The target is a PTS sugar transporter subunit IIA from Bacillales, or possibly one domain of it: MEISEEHIFLNIYVINKKDALKKIAEFAETAGVVTSKKAYYKGLLQREKEVTTGFGNGFSIPHAKLKEVVKPAIFIVKFTNGIDWKALDRQQVNVAIALAIPERDAEVEHLKLLSQISRRLMHDDFCDQLMRSTTKQEIIDLFKTV

The starting design is a 72-residue minibinder: NREEMNKKIRKQLDKLAKKYGYKSAEELNKALFNGEVELSEKDKIKWDGYVPLYITGEYETEDGKKLLKKIQ

Predicted complex (target, then binder):
């Protein structure tokens, strides 16, 4: 799996989950992935209200499907502080892997991206290496591993 | 509740792992990453559906409910 440097954000300070989602939406707009950061933020928040995306072990997978997404993308955001995400294991979140999914191909692309990330997050060595990473290049190289 | 559904999805993942000779979903996952095993087309569809349902709790969303129906 290939990930762009422009989609990796390190040492990000946020005050809470909503602030994290707002920054993710801003990053996605700046990267040209979404046409409206407000729409993407609302989509991310709405998905969180259905069930937490706080997978566990310090990770979350905030994601949204909407027409304002012009191309599928993932964003890696590493926070300076633990965030209360109401995660399933009750641990704080230190890393968000955010997904932006176009609505027109939603069923196939949604499942494809979510499955690719979920399988990696089920691999403990991948999770440990991502949590310990300190450079964008380390993260890029990590996502290239099978 | 959420814990009950998560256990049900986990059971499906572990059932699939045992079918291929692995002790757990995590062991099957590692073997798939290492190229040590290939799933049938039908089992791959189930795996690719159940893993995200388990990891993200997607079974509670409208999209996840449709997916769960499709792969059961």
């Amino acid at each position: 799996m290939e990930i762009s440097e422009e989609h990796i954000f390190l040492n990000i300070y946020v005050i809470n989950k909503k602030d994290a989602l707002k920054k993710i939406a801003e990053f996605a707009e700046t990267a040209g992935v979404v046409t409206s950061k407000k729409a993407y933020y609302k989509g991310l928040l709405q998905r969180e209200k259905e069930v937490t995306t706080g997978f566990g072990n310090g990770f979350s997978i905030p994601h949204a499907k909407l027409k304002e997404v012009v191309k599928p993308a993932i964003f890696i955001v590493k926070f300076t502080n633990g965030i209360d995400w109401k995660a399933l294991d009750r641990q704080q979140v230190n890393v968000a892997i955010a997904l932006a999914i176009p609505e027109r191909d939603a069923e196939v692309e949604h499942l494809k991206l979510l499955s690719q990330i979920s399988r990696r997050l089920m691999h403990d060595d991948f999770c440990d290496q991502l949590m310990r990473s300190t450079t964008k290049q380390e993260i890029i190289d990590l996502f290239k591993t099978v | 509740n959420r814990e009950e559904m998560n256990k049900k999805i986990r059971k499906q993942l572990d059932k699939l792992a045992k079918k291929y000779g692995y002790k757990s979903a995590e062991e099957l996952n590692k073997a798939l990453f290492n190229g040590e095993v290939e799933l049938s087309e039908k089992d791959k569809i189930k795996w690719d559906g159940y893993v995200p349902l388990y990891i993200t709790g997607e079974y509670e969303t409208e999209d996840g409910k449709k997916l769960l129906k499709k792969i059961q």

The site includes a helical stretch of the target from His110 to Met122, with His123 just beyond. Nearby lie the target's Arg47, His63 and Lys65, and loop residues including Val51, Phe55, Ile61 and Leu88. All structures and binding effects described here are computed predictions, not measurements. Each step mutates the running best and is compared with it.

## Step 1: D63E

D63E lengthens Asp63 in the binder's fourth helix, which forms a salt bridge with target Lys65 and rests against His110. The mutation is predicted to be damaging and is dropped. Glu63 keeps the salt bridge but leaves His110, suggesting that the shorter acid fits better here.

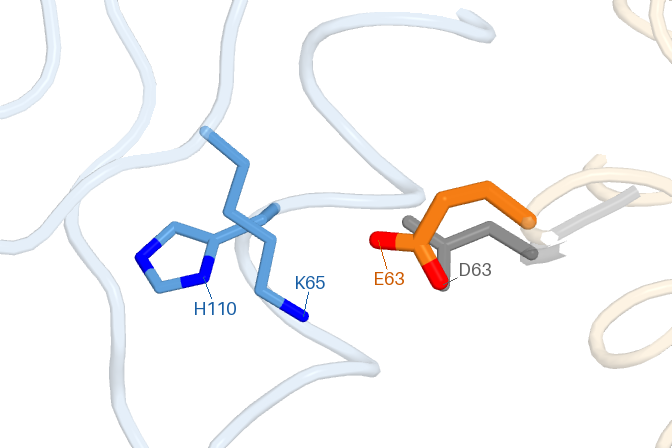
D63E beside target Lys65 and His110, with the old side chain gray, the new one orange and target residues blue. Dashes in these pictures mark polar contacts in a single prediction; the description keeps to bonds found in a majority of the models.

## Step 2: D48E and I55L

Both mutations fall in the binder's third helix. Asp48 only grazes target Leu111, Ser115 and Arg119, while Ile55 packs against target Phe55, Ser118 and Met122. The pair underperforms severely in silico and is discarded. No reliable binding mode emerges. Leucine's different branching may suit this hydrophobic patch poorly, but D48E could also be responsible.

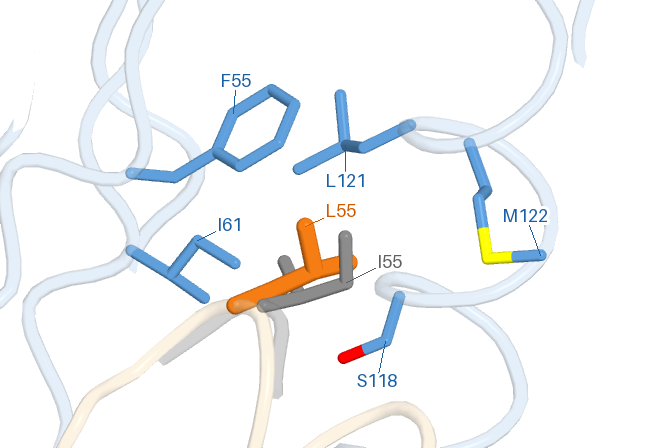
I55L, overlaid on the earlier design's pose, with target Phe55, Ile61, Ser118, Leu121 and Met122.

## Step 3: I55S and E58K

I55S makes the same isoleucine small and polar. E58K reverses the charge of a binder loop residue that pairs with target Arg47, hydrogen-bonds to His63 and His110, and touches Leu114. Together they are predicted to be highly damaging and are rejected. The model cannot place the variant with confidence. Lost hydrophobic packing and repulsion from Arg47 are both plausible causes.

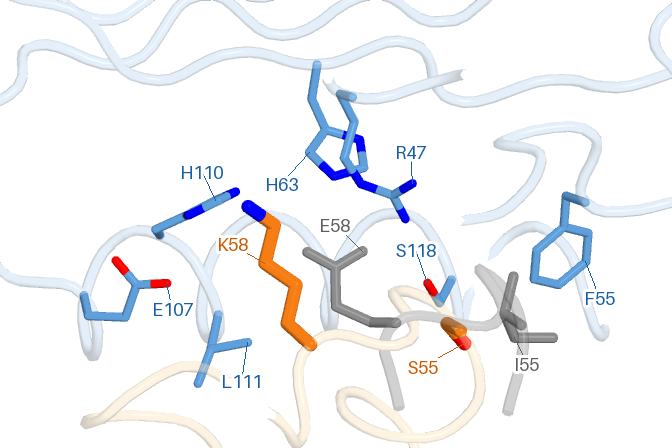
I55S and E58K amid target Arg47, Phe55, His63, His110 and neighboring residues.

## Step 4: R2K

Arg2, in the binder's first helix, lies against target Leu88, and R2K preserves its charge. The variant underperforms in silico, so arginine stays. Lys2 touches target Val51 instead. Arginine's longer reach and flat guanidinium group may cover these loops better.

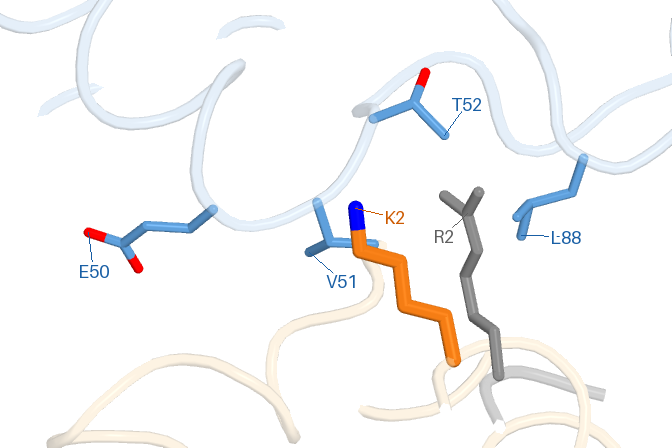
R2K near target Glu50, Val51, Thr52 and Leu88.

## Step 5: R2Q and N29S

R2Q neutralizes the arginine beside target Leu88. N29S shortens Asn29 in the binder's second helix, which hydrogen-bonds to the backbone of target Arg119 and contacts Met122. The predicted damage is large, and neither mutation is kept. The complex has no dependable geometry. Both new side chains may be too short to reach their partners, though their effects cannot be separated.

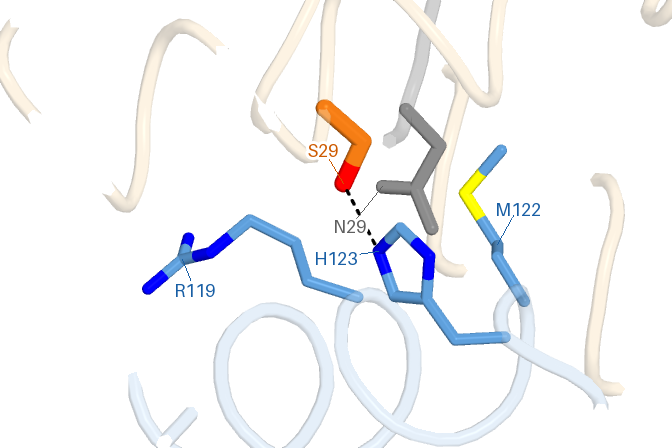
N29S with target Arg119, Met122 and His123.

## Step 6: E58D

E58D removes a methylene from the binder glutamate that engages target Arg47, His63, His110 and Leu114. This is predicted to be advantageous, and the variant becomes the running best. Asp58 gives up His110 and Leu114, but retains the Arg47 salt bridge and His63 hydrogen bond and now packs against that histidine. Binder Ile55 also gains target Ile61 and Leu121. The shorter acid probably lets the neighboring helix settle more closely into the hydrophobic patch.

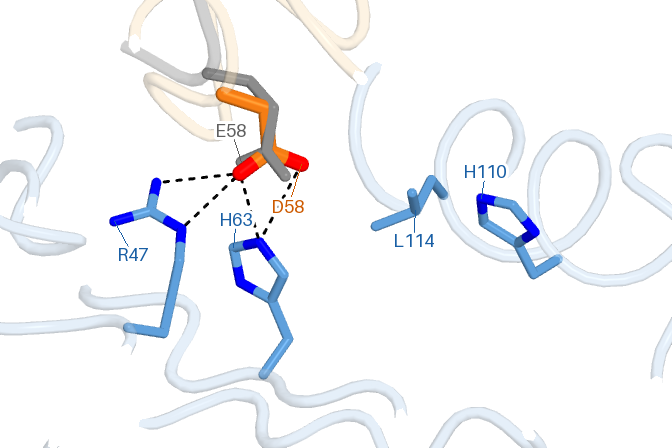
E58D with target Arg47, His63, His110 and Leu114.

## Step 7: F33Y

F33Y adds a hydroxyl to Phe33 of the binder's second helix, whose ring meets target Arg119, Arg120, His123 and Val146. The variant underperforms in silico and is set aside. Tyr33 contacts only Arg119 and Val146, and binder Arg2 loses target Leu88. In this background, accommodating the hydroxyl seems to draw the ring away from Arg120 and His123.

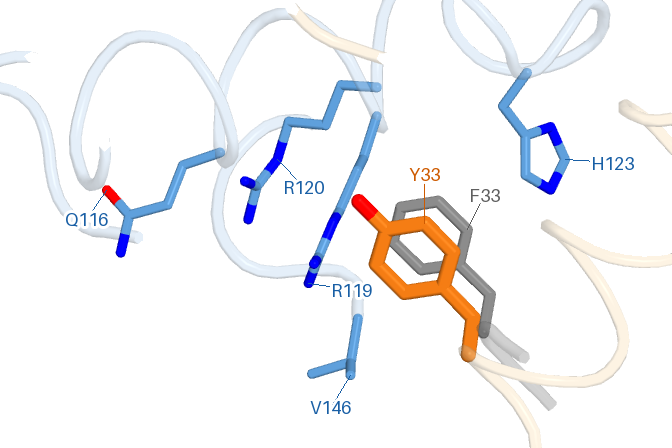
F33Y among target Gln116, Arg119, Arg120, His123 and Val146.

## Step 8: N29E

N29E puts a longer, acidic side chain where binder Asn29 touches target Met122 and the Arg119 backbone. It outperforms the running best in silico and is carried forward alongside E58D. Glu29 forms a salt bridge with Arg119 and a hydrogen bond with His123, and packs against both as well as Met122. A carboxylate likely complements this basic end of the target helix better than a neutral amide. Elsewhere, binder Arg2 trades target Leu88 for Glu50, and binder Phe33 releases Arg119 and Val146.

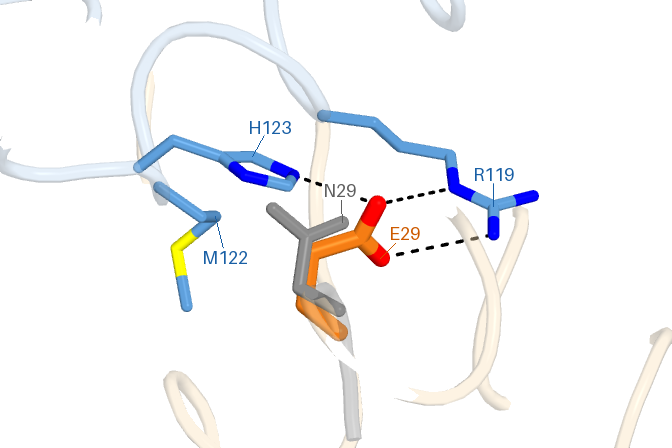
N29E with target Arg119, Met122 and His123.

## Step 9: E29D and T56S

E29D shortens the binder's new link to target Arg119, Met122 and His123. T56S removes a methyl group from binder Thr56, which packs against target His63 and Leu114 and makes a backbone hydrogen bond to Arg47. The combination is predicted to be strongly damaging and is not retained. Asp29 preserves the salt bridge and hydrogen bond but no longer packs against Arg119 or Met122, while Ser56 loses His63. Reduced packing at either position may explain the decline.

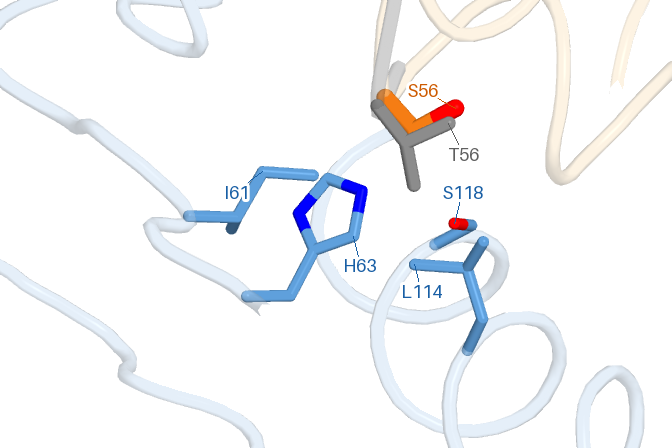
T56S with target Ile61, His63, Leu114 and Ser118.

## Step 10: A25W and P52S

A25W enlarges a binder alanine at the fringe of target Met122. P52S replaces Pro52 in the binder's third helix, which sits against target Ser115 and Ser118. This variant underperforms by a wide margin in silico, leaving the running best unchanged. Trp25 packs against Met122, and Ser52 touches Leu114 and hydrogen-bonds to the Ser115 backbone. These contacts do not explain the result, although a small polar residue may be a poor match for the nearby target leucines.

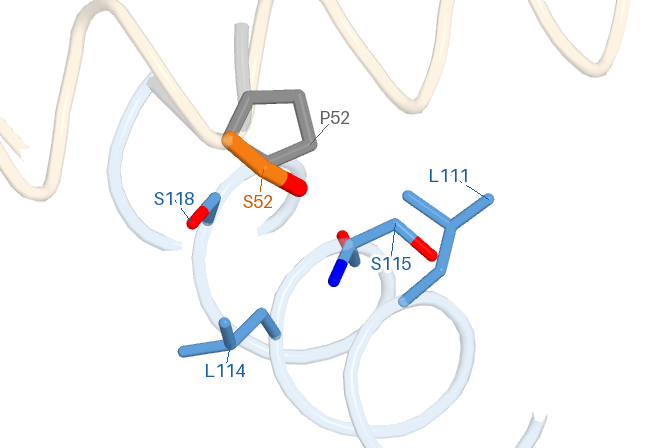
P52S facing target Leu111, Leu114, Ser115 and Ser118.

## Step 11: A25S and L32N

A25S and L32N add polarity to the binder's second helix, where Ala25 and Leu32 just brush target Met122 and Arg119, respectively. The pair is predicted to be very damaging and is abandoned. The new side chains remain equally marginal, so their target contacts offer no explanation. Losing helix-favoring, nonpolar residues might unsettle the binder's own fold.

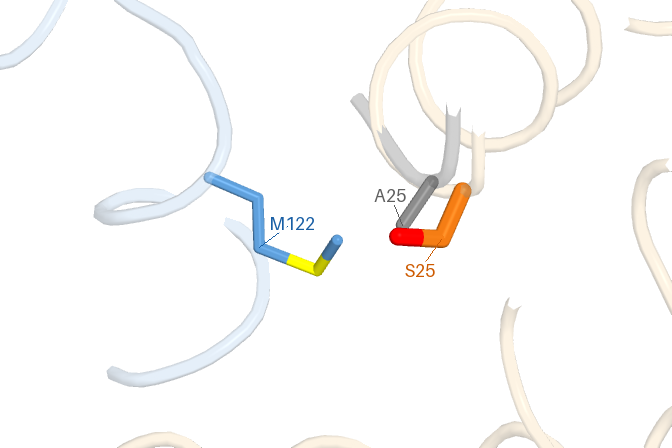
A25S beside target Met122.

## Step 12: F33Y

F33Y is now made with Glu29 present, where binder Phe33 contacts target Arg120 and His123. The mutation is predicted to be tolerated, with no clear change, and phenylalanine stays. Tyr33 keeps both contacts and adds a hydrogen bond to the backbone of target Thr145. The contrast with step 7 suggests that the hydroxyl's effect depends on how its surroundings position the ring.

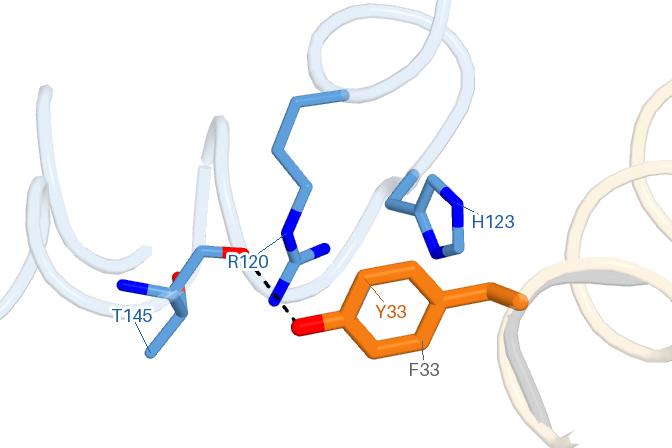
F33Y with target Arg120, His123 and Thr145.

## Step 13: D58E and E60Q

D58E restores glutamate at the binder position facing target Arg47 and His63. E60Q neutralizes a binder loop residue that scarcely reaches target Glu50. In silico the pair underperforms, and it is dropped. Glu58 keeps the salt bridge and hydrogen bond but packs against Leu114 rather than His63, and Gln60 meets target Val51. The result agrees with the preference for aspartate in step 6, though E60Q may contribute.

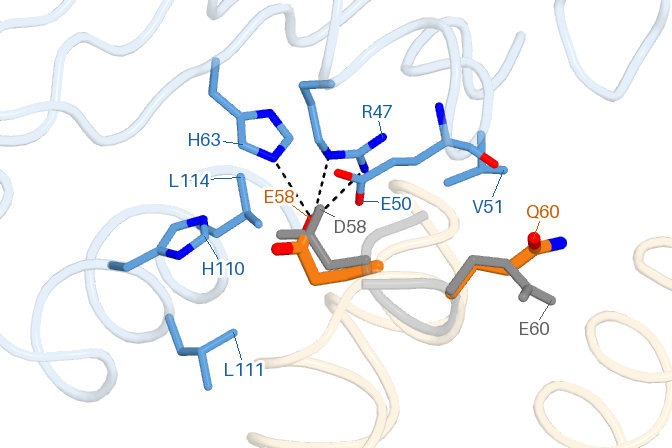
D58E and E60Q with target Arg47, Glu50, Val51, His63 and neighboring residues.

## Step 14: E29N and E60A

E29N returns asparagine to the binder position that contacts target Arg119, Met122 and His123, while E60A trims the glutamate near target Glu50. Heavy damage is predicted, and the variant is rejected. Asn29 offers only a hydrogen bond to the Arg119 backbone, and Ala60 touches target Leu111 and Leu114. Given step 8, losing the Glu29 interactions is the likelier cause.

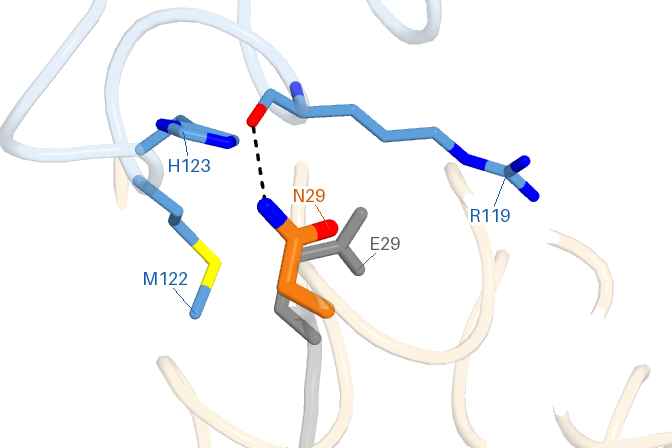
E29N with target Arg119, Met122 and His123.

## Step 15: E29K

E29K reverses the charge of the binder glutamate paired with target Arg119 and hydrogen-bonded to His123. It underperforms drastically in silico, so Glu29 remains. The prediction yields no trustworthy arrangement of the two proteins. Lysine presumably replaces an attraction with repulsion from the target's Arg119 and Arg120.

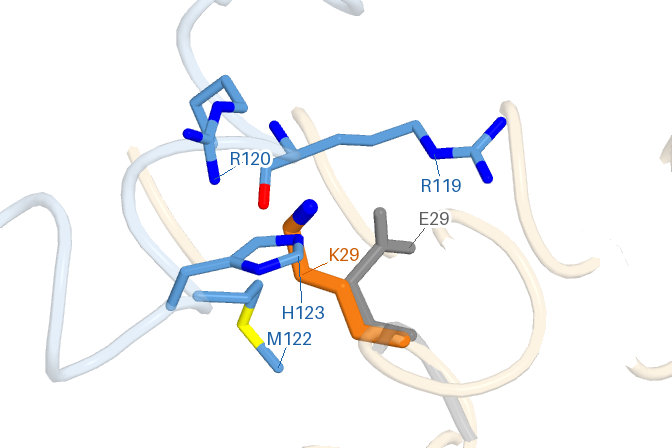
E29K, overlaid on the earlier design's pose, with target Arg119, Arg120, Met122 and His123.

## Step 16: P52L and E60A

P52L places a larger hydrophobic residue where binder Pro52 meets target Ser115 and Ser118. E60A again removes the binder acid near target Glu50. The pair is predicted to be advantageous and becomes the running best. Leu52 packs against target Leu111, Leu114 and Ser115, and Ala60 against target Val51. Leucine probably covers this nonpolar surface better and may regularize the binder helix, while alanine may relieve repulsion from Glu50. Neither is tested alone, so the gain belongs to the pair.

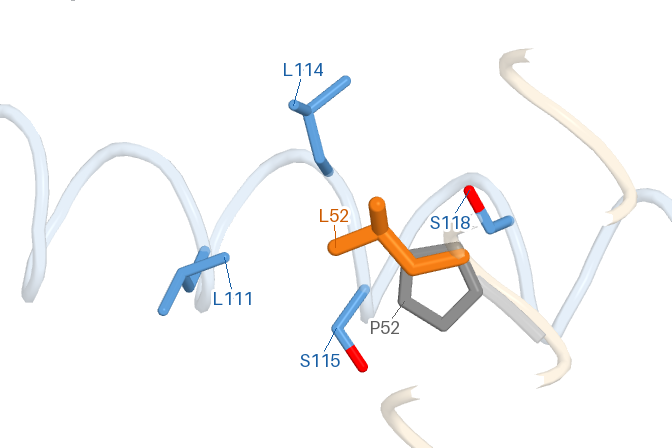
P52L facing target Leu111, Leu114, Ser115 and Ser118.

## The final design

The best design overall carries N29E, P52L, E58D and E60A. It far outperforms the starting design in silico, and its interface is predicted with confidence.

Its sequence is: NREEMNKKIRKQLDKLAKKYGYKSAEELEKALFNGEVELSEKDKIKWDGYVLLYITGDYATEDGKKLLKKIQ

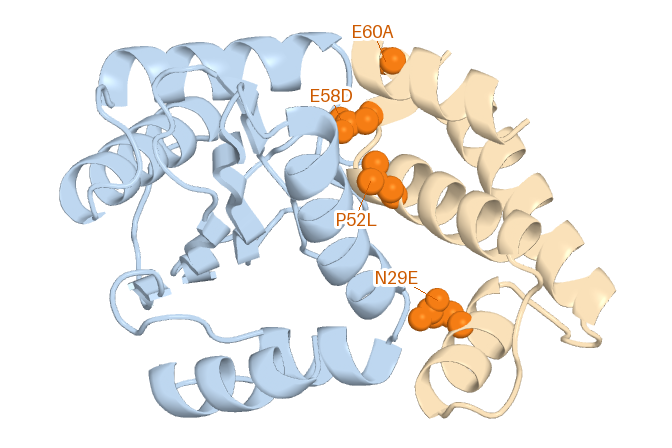
The final complex, with the target pale blue, the binder pale orange and the side chains changed by N29E, P52L, E58D and E60A as orange spheres.

## What the target wants from a binder

The predictions favor a hydrophobic center on the binder's third helix. Binder Leu52 covers target Leu111 and Leu114, Ile55 meets target Phe55, Leu121 and Met122, and Thr56 rests against target Ile61 and His63. The evidence for these side chains comes from paired mutations and modelled contacts.

Around that center, the predictions favor acids of the right length: glutamate at binder position 29 for target Arg119 and His123, aspartate at 58 for target Arg47 and His63, and aspartate at 63 for target Lys65. At the binder's edges, arginine is preferred to lysine at position 2, and phenylalanine suffices at 33. Alanine at 60 is favored in combination with Leu52.

The clearest thing to avoid is a positive charge at binder position 29, and probably also at 58. Variants with small polar residues at 52, 55 or 56, or at 25 and 32 together, also fare badly in the predictions, although no single mutation among them can be blamed.